The target, a DUF3221 domain-containing protein from Bacillaceae: MKRIIFLFIFLLVGCGTSGQNGDVAEMTVTGYVLEVGERILINEKITEEEFETKTEQEIHDEYYLSSTFFSIRFVDQSVVSKLEVGQKVKIVVDGAIAESAPAQAKAREIEIVKE

The starting antibody Fv: VH: QVQLVQSGAEVKKPGASVKVSCKGSGYTFTDYNIHWVRQAPGQRLEWIGEFDLVFLDAYYNQKFKGRVTLTVDISASTAYMELSSLRSEDTAVYYCARRNPPTYGVEVDEVWGQGTLVTVSS VL: DVVMTQSPLSLPVTPGEPASISCRSSQSLLQVKGFSFFNWYLQKPGQSPQLLIYGDRPGTSGVPDRFSGSGSGTDFTLKISRVEAEDVGVYYCMQGTLLPATFGQGTKVEIK

Backbone model:
């Protein structure tokens, strides 16, 4: 945990600095919302069909540890109020991703993709 | 058993600084964030700030305008709140609290320290 | 900052009777299913605050079911279905939706 956080901070910090480099890409994550709360749980591998055919417990058991929690504290509240389990979202990541199970990250922006 | 034990009461003069400690035990210190809240005599609770143990970041109530510094010593499982340029209106009981950021179906897990009285008098 | 306004500020009660405390925010506090940055705290005499209600749900385990929270937007209510003697203390509402987190003035509940 501590070493992973240290490495991510040094390797990923630098996005959004005002520089001459116009090639700085935003880090984005696209996936499905598995849980909603003070953070949201996102999985990139789960399919829409699985939401229709599996129970919440089955989905949790299969996907929880490979998912990422995103803090939504600084996300526009008009988007936050519309978030629901089962939506596909595109997230602009703010800073580093902590490599735990589940992983942990902060969201800067969230776009709901087609619900 | 989960505990947050804070340092003892302090008496300070205006213009001084105070550093309050908050030692956690009975849990994995880095799994929770630490919040700091104060309560002046007969007044409402007031949020000071939060230390995020995952990203090692601090977030502050703007009211304190750089007078507050939140730090941790992970090896000692201890959080610190330092408040500088003390004024008489800073007289209050200062609390630390740890909590998880709950999601749907996950209960909040919040534990408070016993409080530390800081008295600022001329 | 979001201003939280509680009513009443003093609430004398008779054991066995219901009680109700209101809290109004100066700005709408949006809630999502399973998501709540609106809480009720109880501070018993001589004790630290304790989380009583998290959103519209019972708080942590051990909080009696006679306590319930409700509301949305700007208007929130804590109800105690049957007050007991150990319920005395100061009740605070708190929002954490919009930083900084802010608390209400407190409602002192005491036995008449």
């Amino acid at each position: 945990m501590k070493r992973i956080i240290f490495l991510f901070i040094f390797l990923l910090v630098g996005c959004g600095t005002s520089g001459q480099n116009g090639d700085v890409a935003e880090m984005t994550v696209t996936g499905y919302v598995l849980e909603v709360g003070e953070r949201i749980l996102i999985n990139e591998k789960i399919t829409e069909e699985e939401f229709e055919t599996k129970t919440e417990q089955e989905i949790h058991d299969e996907y929880y540890l490979s998912s990422t929690f995103f803090s939504i504290r600084f996300v526009d509240q008009s988007v936050v109020s519309k978030l629901e389990v089962g939506q596909k979202v595109k997230i602009v990541v703010d800073g580093a991703i902590a490599e735990s199970a589940p992983a942990q990250a902060k969201a800067r922006e969230i776009e709901i993709v087609k619900e | 058993q989960v505990q947050l034990v804070q340092s003892g009461a302090e008496v300070k003069k205006p213009g001084a600084s105070v550093k309050v400690s908050c030692k956690g035990s009975g849990y994995t210190f880095t799994d929770y964030n630490i919040h700091w809240v104060r309560q002046a005599p007969g007044q409402r609770l007031e949020w000071i700030g939060e230390f995020d143990l995952v990203f090692l970041d601090a977030y502050y109530n703007q009211k304190f305008k750089g007078r507050v510094t939140l730090t941790v010593d992970i090896s000692a499982s201890t959080a610190y709140m330092e408040l500088s340029s003390l004024r008489s209106e800073d007289t209050a009981v200062y609390y630390c609290a740890r909590r998880n950021p709950p999601t749907y179906g996950v209960e909040v897990d919040e534990v408070w320290g016993q409080g530390t009285l800081v008295t600022v008098s001329s | 900052d979001v201003v939280m306004t509680q009513s009443p500020l003093s609430l004398p009660v008779t054991p066995g009777e219901p009680a109700s405390i209101s809290c109004r925010s100066s700005q709408s506090l949006l809630q999502v299913k399973g998501f709540s940055f609106f809480n009720w705290y109880l501070q018993k005499p001589g004790q630290s605050p304790q989380l009583l209600i998290y959103g519209d749900r019972p708080g942590t385990s051990g909080v009696p079911d006679r306590f319930s929270g409700s509301g949305s937007g700007t208007d929130f209510t804590l109800k105690i279905s049957r007050v007991e003697a150990e319920d005395v203390g100061v009740y605070y509402c708190m929002q954490g939706t919009l930083l900084p987190a802010t608390f209400g003035q407190g409602t002192k509940v005491e036995i008449k």

Residues are numbered sequentially along each chain. At the site, the acidic target loop residue E38 meets both antibody chains. Target R73 and K106 form salt bridges with the heavy chain, while target F69, F74 and Q104 offer surfaces for packing. All structures and binding changes here are computational predictions, not observations.

## Step 1: Heavy-chain F55D

What happens when heavy-chain F55D puts an acid in CDR-H2?

Result: Predicted affinity falls sharply. The phenylalanine rests against target A98, Q104, A105 and K106. The variant cannot be placed reliably, but a short, charged aspartate probably covers this patch poorly.

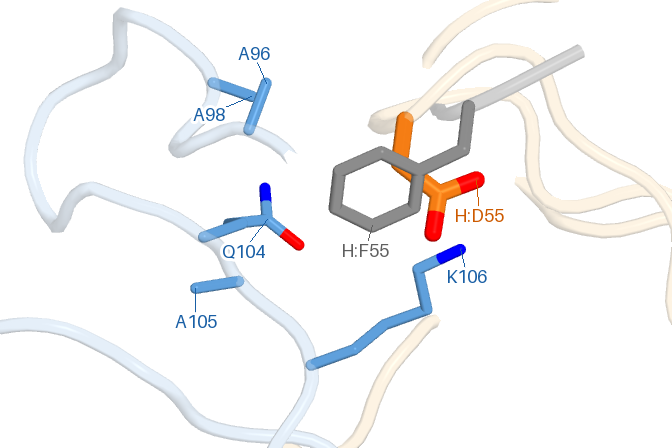
Heavy-chain F55D, with the old side chain gray, the new one orange, and target A96, A98, Q104, A105 and K106 blue. Throughout, dashed lines are the polar contacts of just the one model drawn; only those that persist from model to model count as bonds in the text.

## Step 2: Light-chain Y54N

How does the framework mutation light-chain Y54N fare?

Result: It comes out behind in the prediction. The tyrosine hydrogen-bonds to target E38. Asparagine may be too short to do so, though the variant's pose is uncertain.

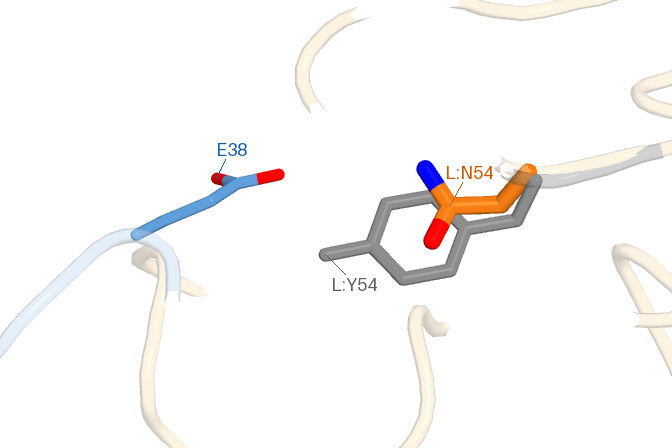
Light-chain Y54N, overlaid on the parent's pose, with target E38.

## Step 3: Light-chain S36E

What does light-chain S36E do in CDR-L1?

Result: It is predicted to destabilize the complex. The serine only grazes target E38. No dependable pose emerges, but repulsion between the two glutamates is a plausible cause.

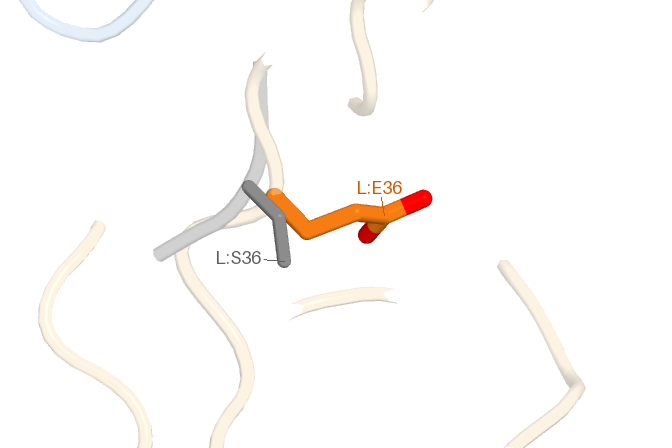
Light-chain S36E on the parent's pose, with no target residue close enough to draw.

## Step 4: Heavy-chain Y104L

How does heavy-chain Y104L in CDR-H3 compare with the parent?

Result: Predicted binding is reduced. The tyrosine makes only marginal contact with target E35 and the leucine's placement is unresolved, so the contacts do not explain the loss.

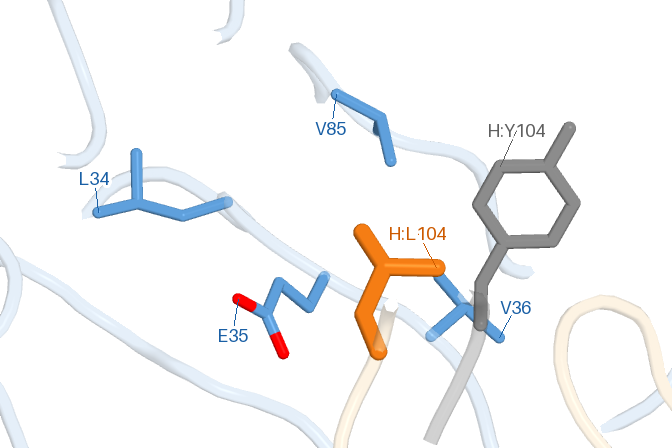
Heavy-chain Y104L on the parent's pose, with target L34, E35, V36 and V85.

## Step 5: Heavy-chain V54F

What follows when heavy-chain V54F adds a ring to CDR-H2?

Result: Predicted affinity falls. The valine sits against target Q104. Phenylalanine may be too bulky here, although there is no trustworthy pose to check.

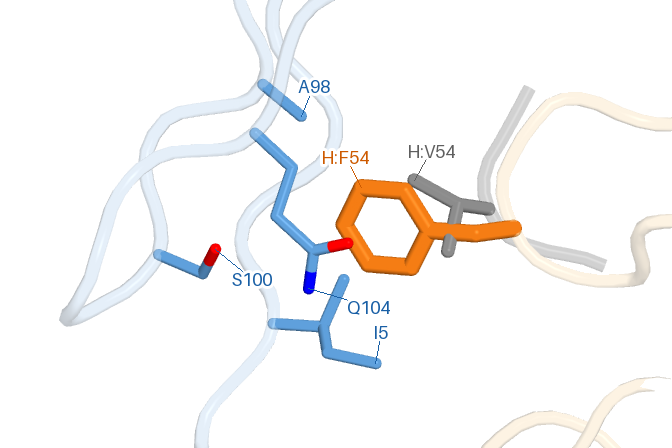
Heavy-chain V54F with target I5, A98, S100 and Q104.

## Step 6: Light-chain L99G

What is the effect of light-chain L99G in CDR-L3?

Result: The variant comes out behind in the prediction. The leucine packs against target R73 and F74. The new arrangement is uncertain, but glycine has no side chain to supply that nonpolar contact.

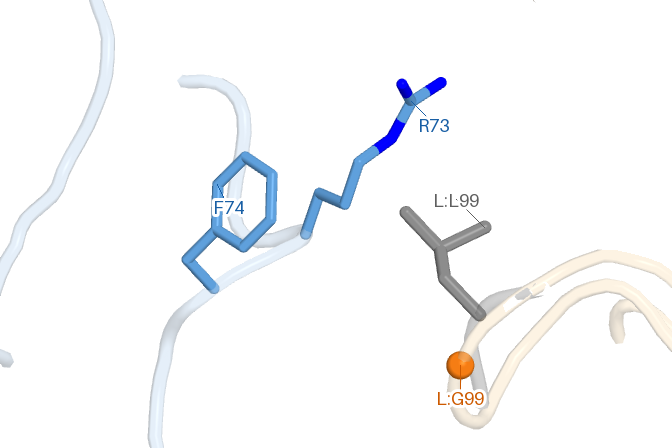
Light-chain L99G on the parent's pose, with target R73 and F74.

## Step 7: Heavy-chain D57E

What happens when heavy-chain D57E lengthens an acid in CDR-H2?

Result: Predicted affinity rises, and this variant becomes the parent. Both acids form a salt bridge with target K106. Glutamate's extra methylene may let the charges meet with less strain.

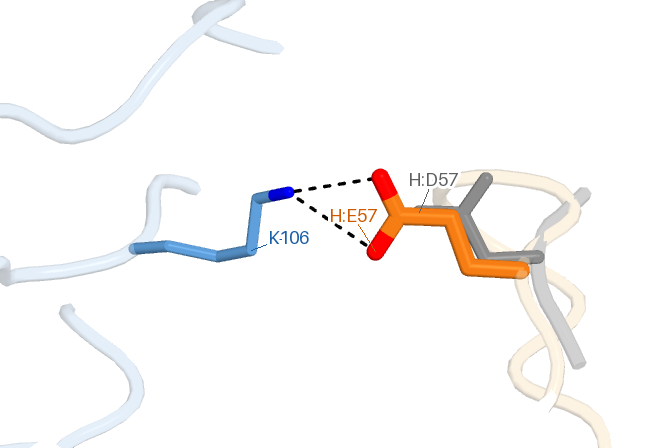
Heavy-chain D57E with target K106.

## Step 8: Heavy-chain V54N

How does CDR-H2 respond to the polar mutation heavy-chain V54N?

Result: Predicted binding is greatly reduced. The parent's valine packs against target Q104, whereas the variant has no reliable pose. Together with step 5, this suggests a need for a compact, nonpolar side chain.

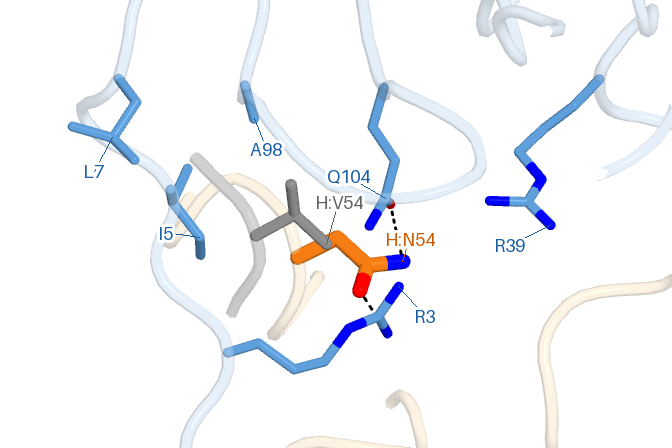
Heavy-chain V54N with target R3, I5, L7, R39, A98 and Q104.

## Step 9: Heavy-chain Y59F

What comes of removing a CDR-H2 hydroxyl with heavy-chain Y59F?

Result: The mutation is predicted to destabilize the complex. Either ring lies against target F74, so the contacts leave the difference unexplained.

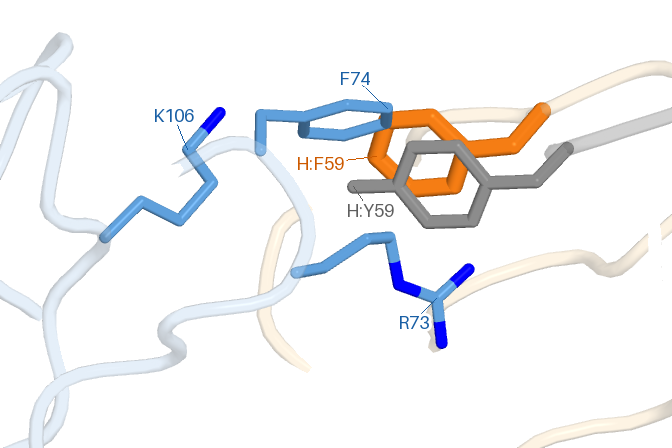
Heavy-chain Y59F with target R73, F74 and K106.

## Step 10: Heavy-chain G105Y

How does heavy-chain G105Y fare in CDR-H3?

Result: It comes out ahead in the prediction and is carried forward. Glycine makes no lasting target contact, while tyrosine packs against target E35 and H60. The ring probably helps by covering previously unused surface.

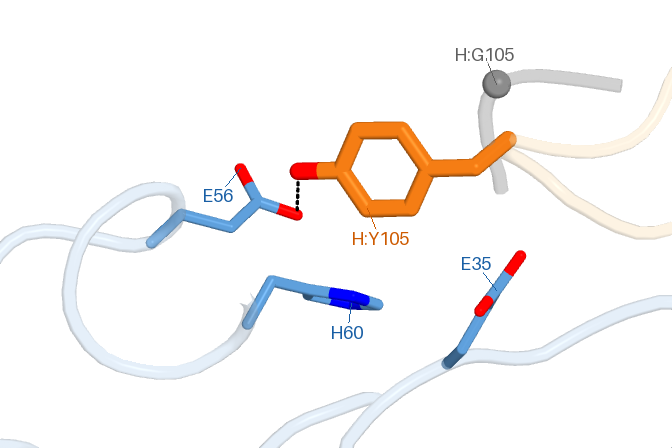
Heavy-chain G105Y, with the old binder overlaid on the new pose, beside target E35, E56 and H60.

## Step 11: Mutations in both chains

What do heavy-chain Y104R and light-chain L30V, K33G and G96Y do together?

Result: Predicted binding is improved, and all four enter the parent. In CDR-H3, the parent's heavy-chain Y104 has a backbone-to-backbone hydrogen bond with target V36. Arginine instead makes a backbone hydrogen bond to target E35, packs against E35 and E56, and forms a salt bridge with E56, suiting this acidic patch.

In CDR-L3, light-chain G96 has no stable target contact, whereas tyrosine packs against target E38 and hydrogen-bonds to it. In CDR-L1, light-chain L30V keeps its packing against target Q77, loses a backbone hydrogen bond to it, and adds contact with target S81. Light-chain K33G replaces an unengaged lysine with a glycine that skims target V36 and L83, and light-chain V32 gains contact with target I72. No single mutation can be given the credit.

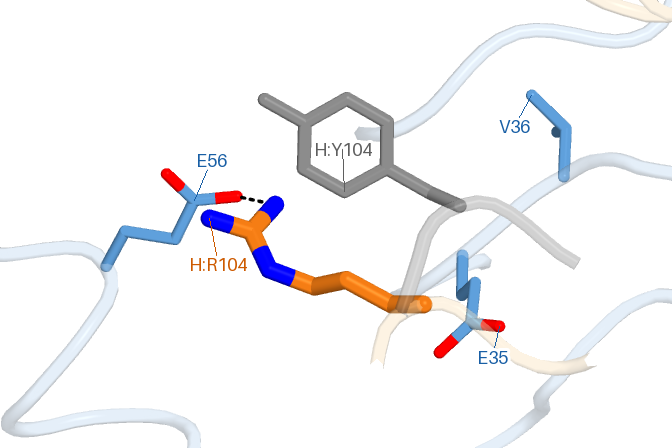
Heavy-chain Y104R with target E35, V36 and E56.

## Step 12: Light-chain Q31N

What happens when light-chain Q31N shortens an amide in CDR-L1?

Result: Predicted binding is essentially unchanged, and the parent stays. Both amides only brush target V80 and S81, suggesting a peripheral role. Light-chain V32 loses contact with target I72 at no evident cost.

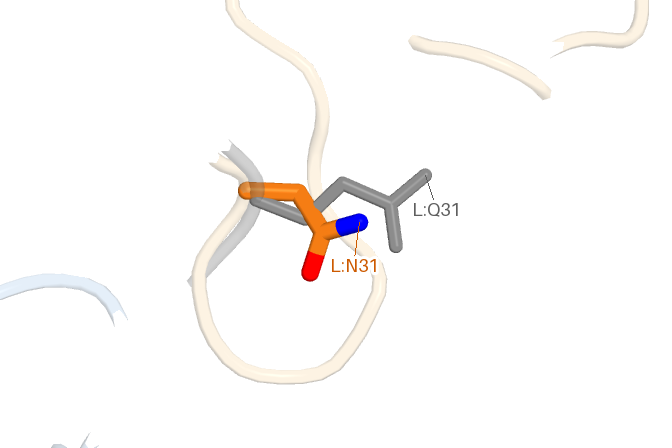
Light-chain Q31N, with no target residue near enough to draw.

## Step 13: Heavy-chain R99I

What does heavy-chain R99I do in CDR-H3?

Result: Predicted affinity falls. Arginine forms a salt bridge with target E38, while isoleucine finds no steady partner. Heavy-chain P102 also loses its packing against E38, and heavy-chain R104 its backbone hydrogen bond to target E35. New contacts, from that R104 to target H60 and from light-chain F37 to target I72, apparently do not compensate.

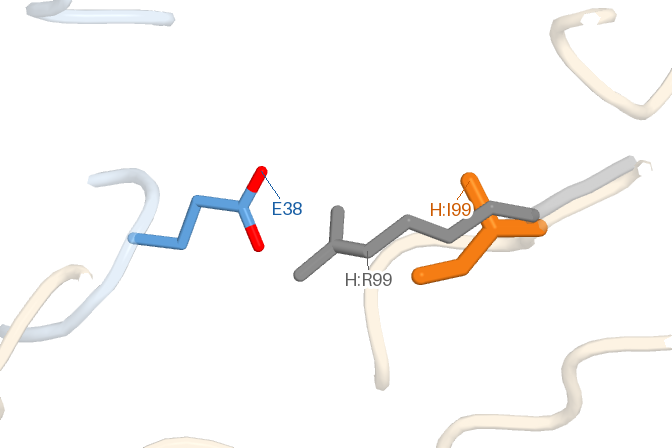
Heavy-chain R99I with target E38.

## Step 14: Heavy-chain P102K

How does heavy-chain P102K in CDR-H3 compare with the parent?

Result: It comes out about level in the prediction and is not kept. Proline's packing against target E38 gives way to a backbone hydrogen bond. Light-chain V32 gains contact with target G37, but light-chain Y96 loses its hydrogen bond and packing with E38. These changes may cancel.

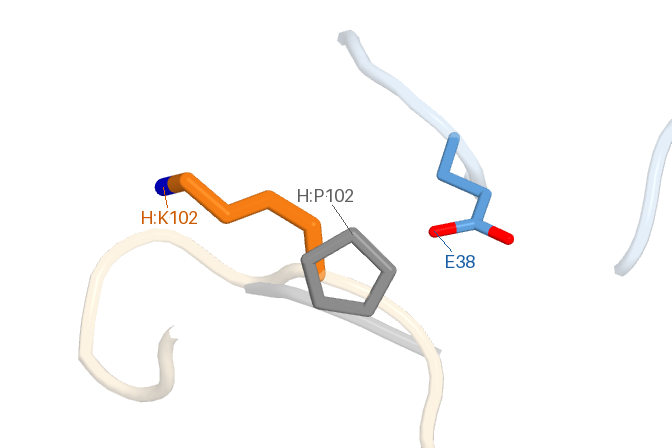
Heavy-chain P102K with target E38.

## Step 15: Heavy-chain Y59F again

What does heavy-chain Y59F do in the current parent?

Result: Predicted binding is about unchanged, so tyrosine stays. Both rings again meet target F74. The contrast with step 9 suggests that any value of the hydroxyl depends on the surrounding design.

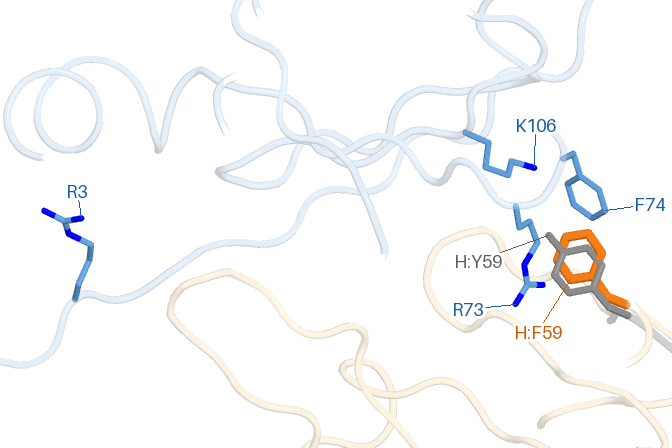
Heavy-chain Y59F with target R3, R73, F74 and K106.

## What the predictions favor

The best design overall comes from step 11: VH: QVQLVQSGAEVKKPGASVKVSCKGSGYTFTDYNIHWVRQAPGQRLEWIGEFDLVFLEAYYNQKFKGRVTLTVDISASTAYMELSSLRSEDTAVYYCARRNPPTRYVEVDEVWGQGTLVTVSS VL: DVVMTQSPLSLPVTPGEPASISCRSSQSLVQVGGFSFFNWYLQKPGQSPQLLIYGDRPGTSGVPDRFSGSGSGTDFTLKISRVEAEDVGVYYCMQYTLLPATFGQGTKVEIK

With heavy-chain D57E, Y104R and G105Y and light-chain L30V, K33G and G96Y, it comes out far ahead of the start in the prediction, and its interface is modelled with confidence.

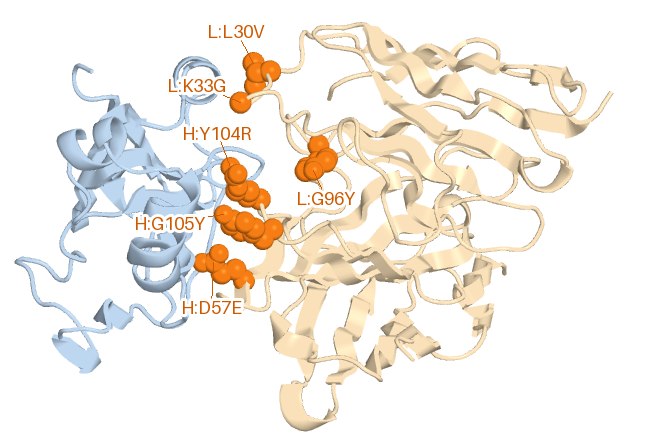
The final complex, with the target pale blue, the binder pale orange, and side chains that differ from the start as orange spheres.

The predictions favor matching the target's charges: arginine at heavy-chain 99 for target E38, and glutamate over aspartate at heavy-chain 57 for target K106. Heavy-chain E50 pairs with target R73 but is never varied. Heavy-chain R104 beside target E56 and light-chain Y96 beside E38 have support only as part of a group.

For packing, they favor a compact nonpolar residue at heavy-chain 54 against target Q104, and leucine at light-chain 99 against target F74. Aromatic rings suit heavy-chain 55, over target Q104 to K106; heavy-chain 59, against target F74; and heavy-chain 105, against target H60 and Y64. Tyrosine is also preferred to asparagine at light-chain 54 in the starting design, although it is not among the final contacts.

The changes to avoid, according to the predictions, are above all an acid at heavy-chain 55 or an amide at heavy-chain 54. Also disfavored are a bulky ring at heavy-chain 54, leucine at heavy-chain 104, glycine at light-chain 99, an acid at light-chain 36 near target E38, and loss of the salt bridge to E38.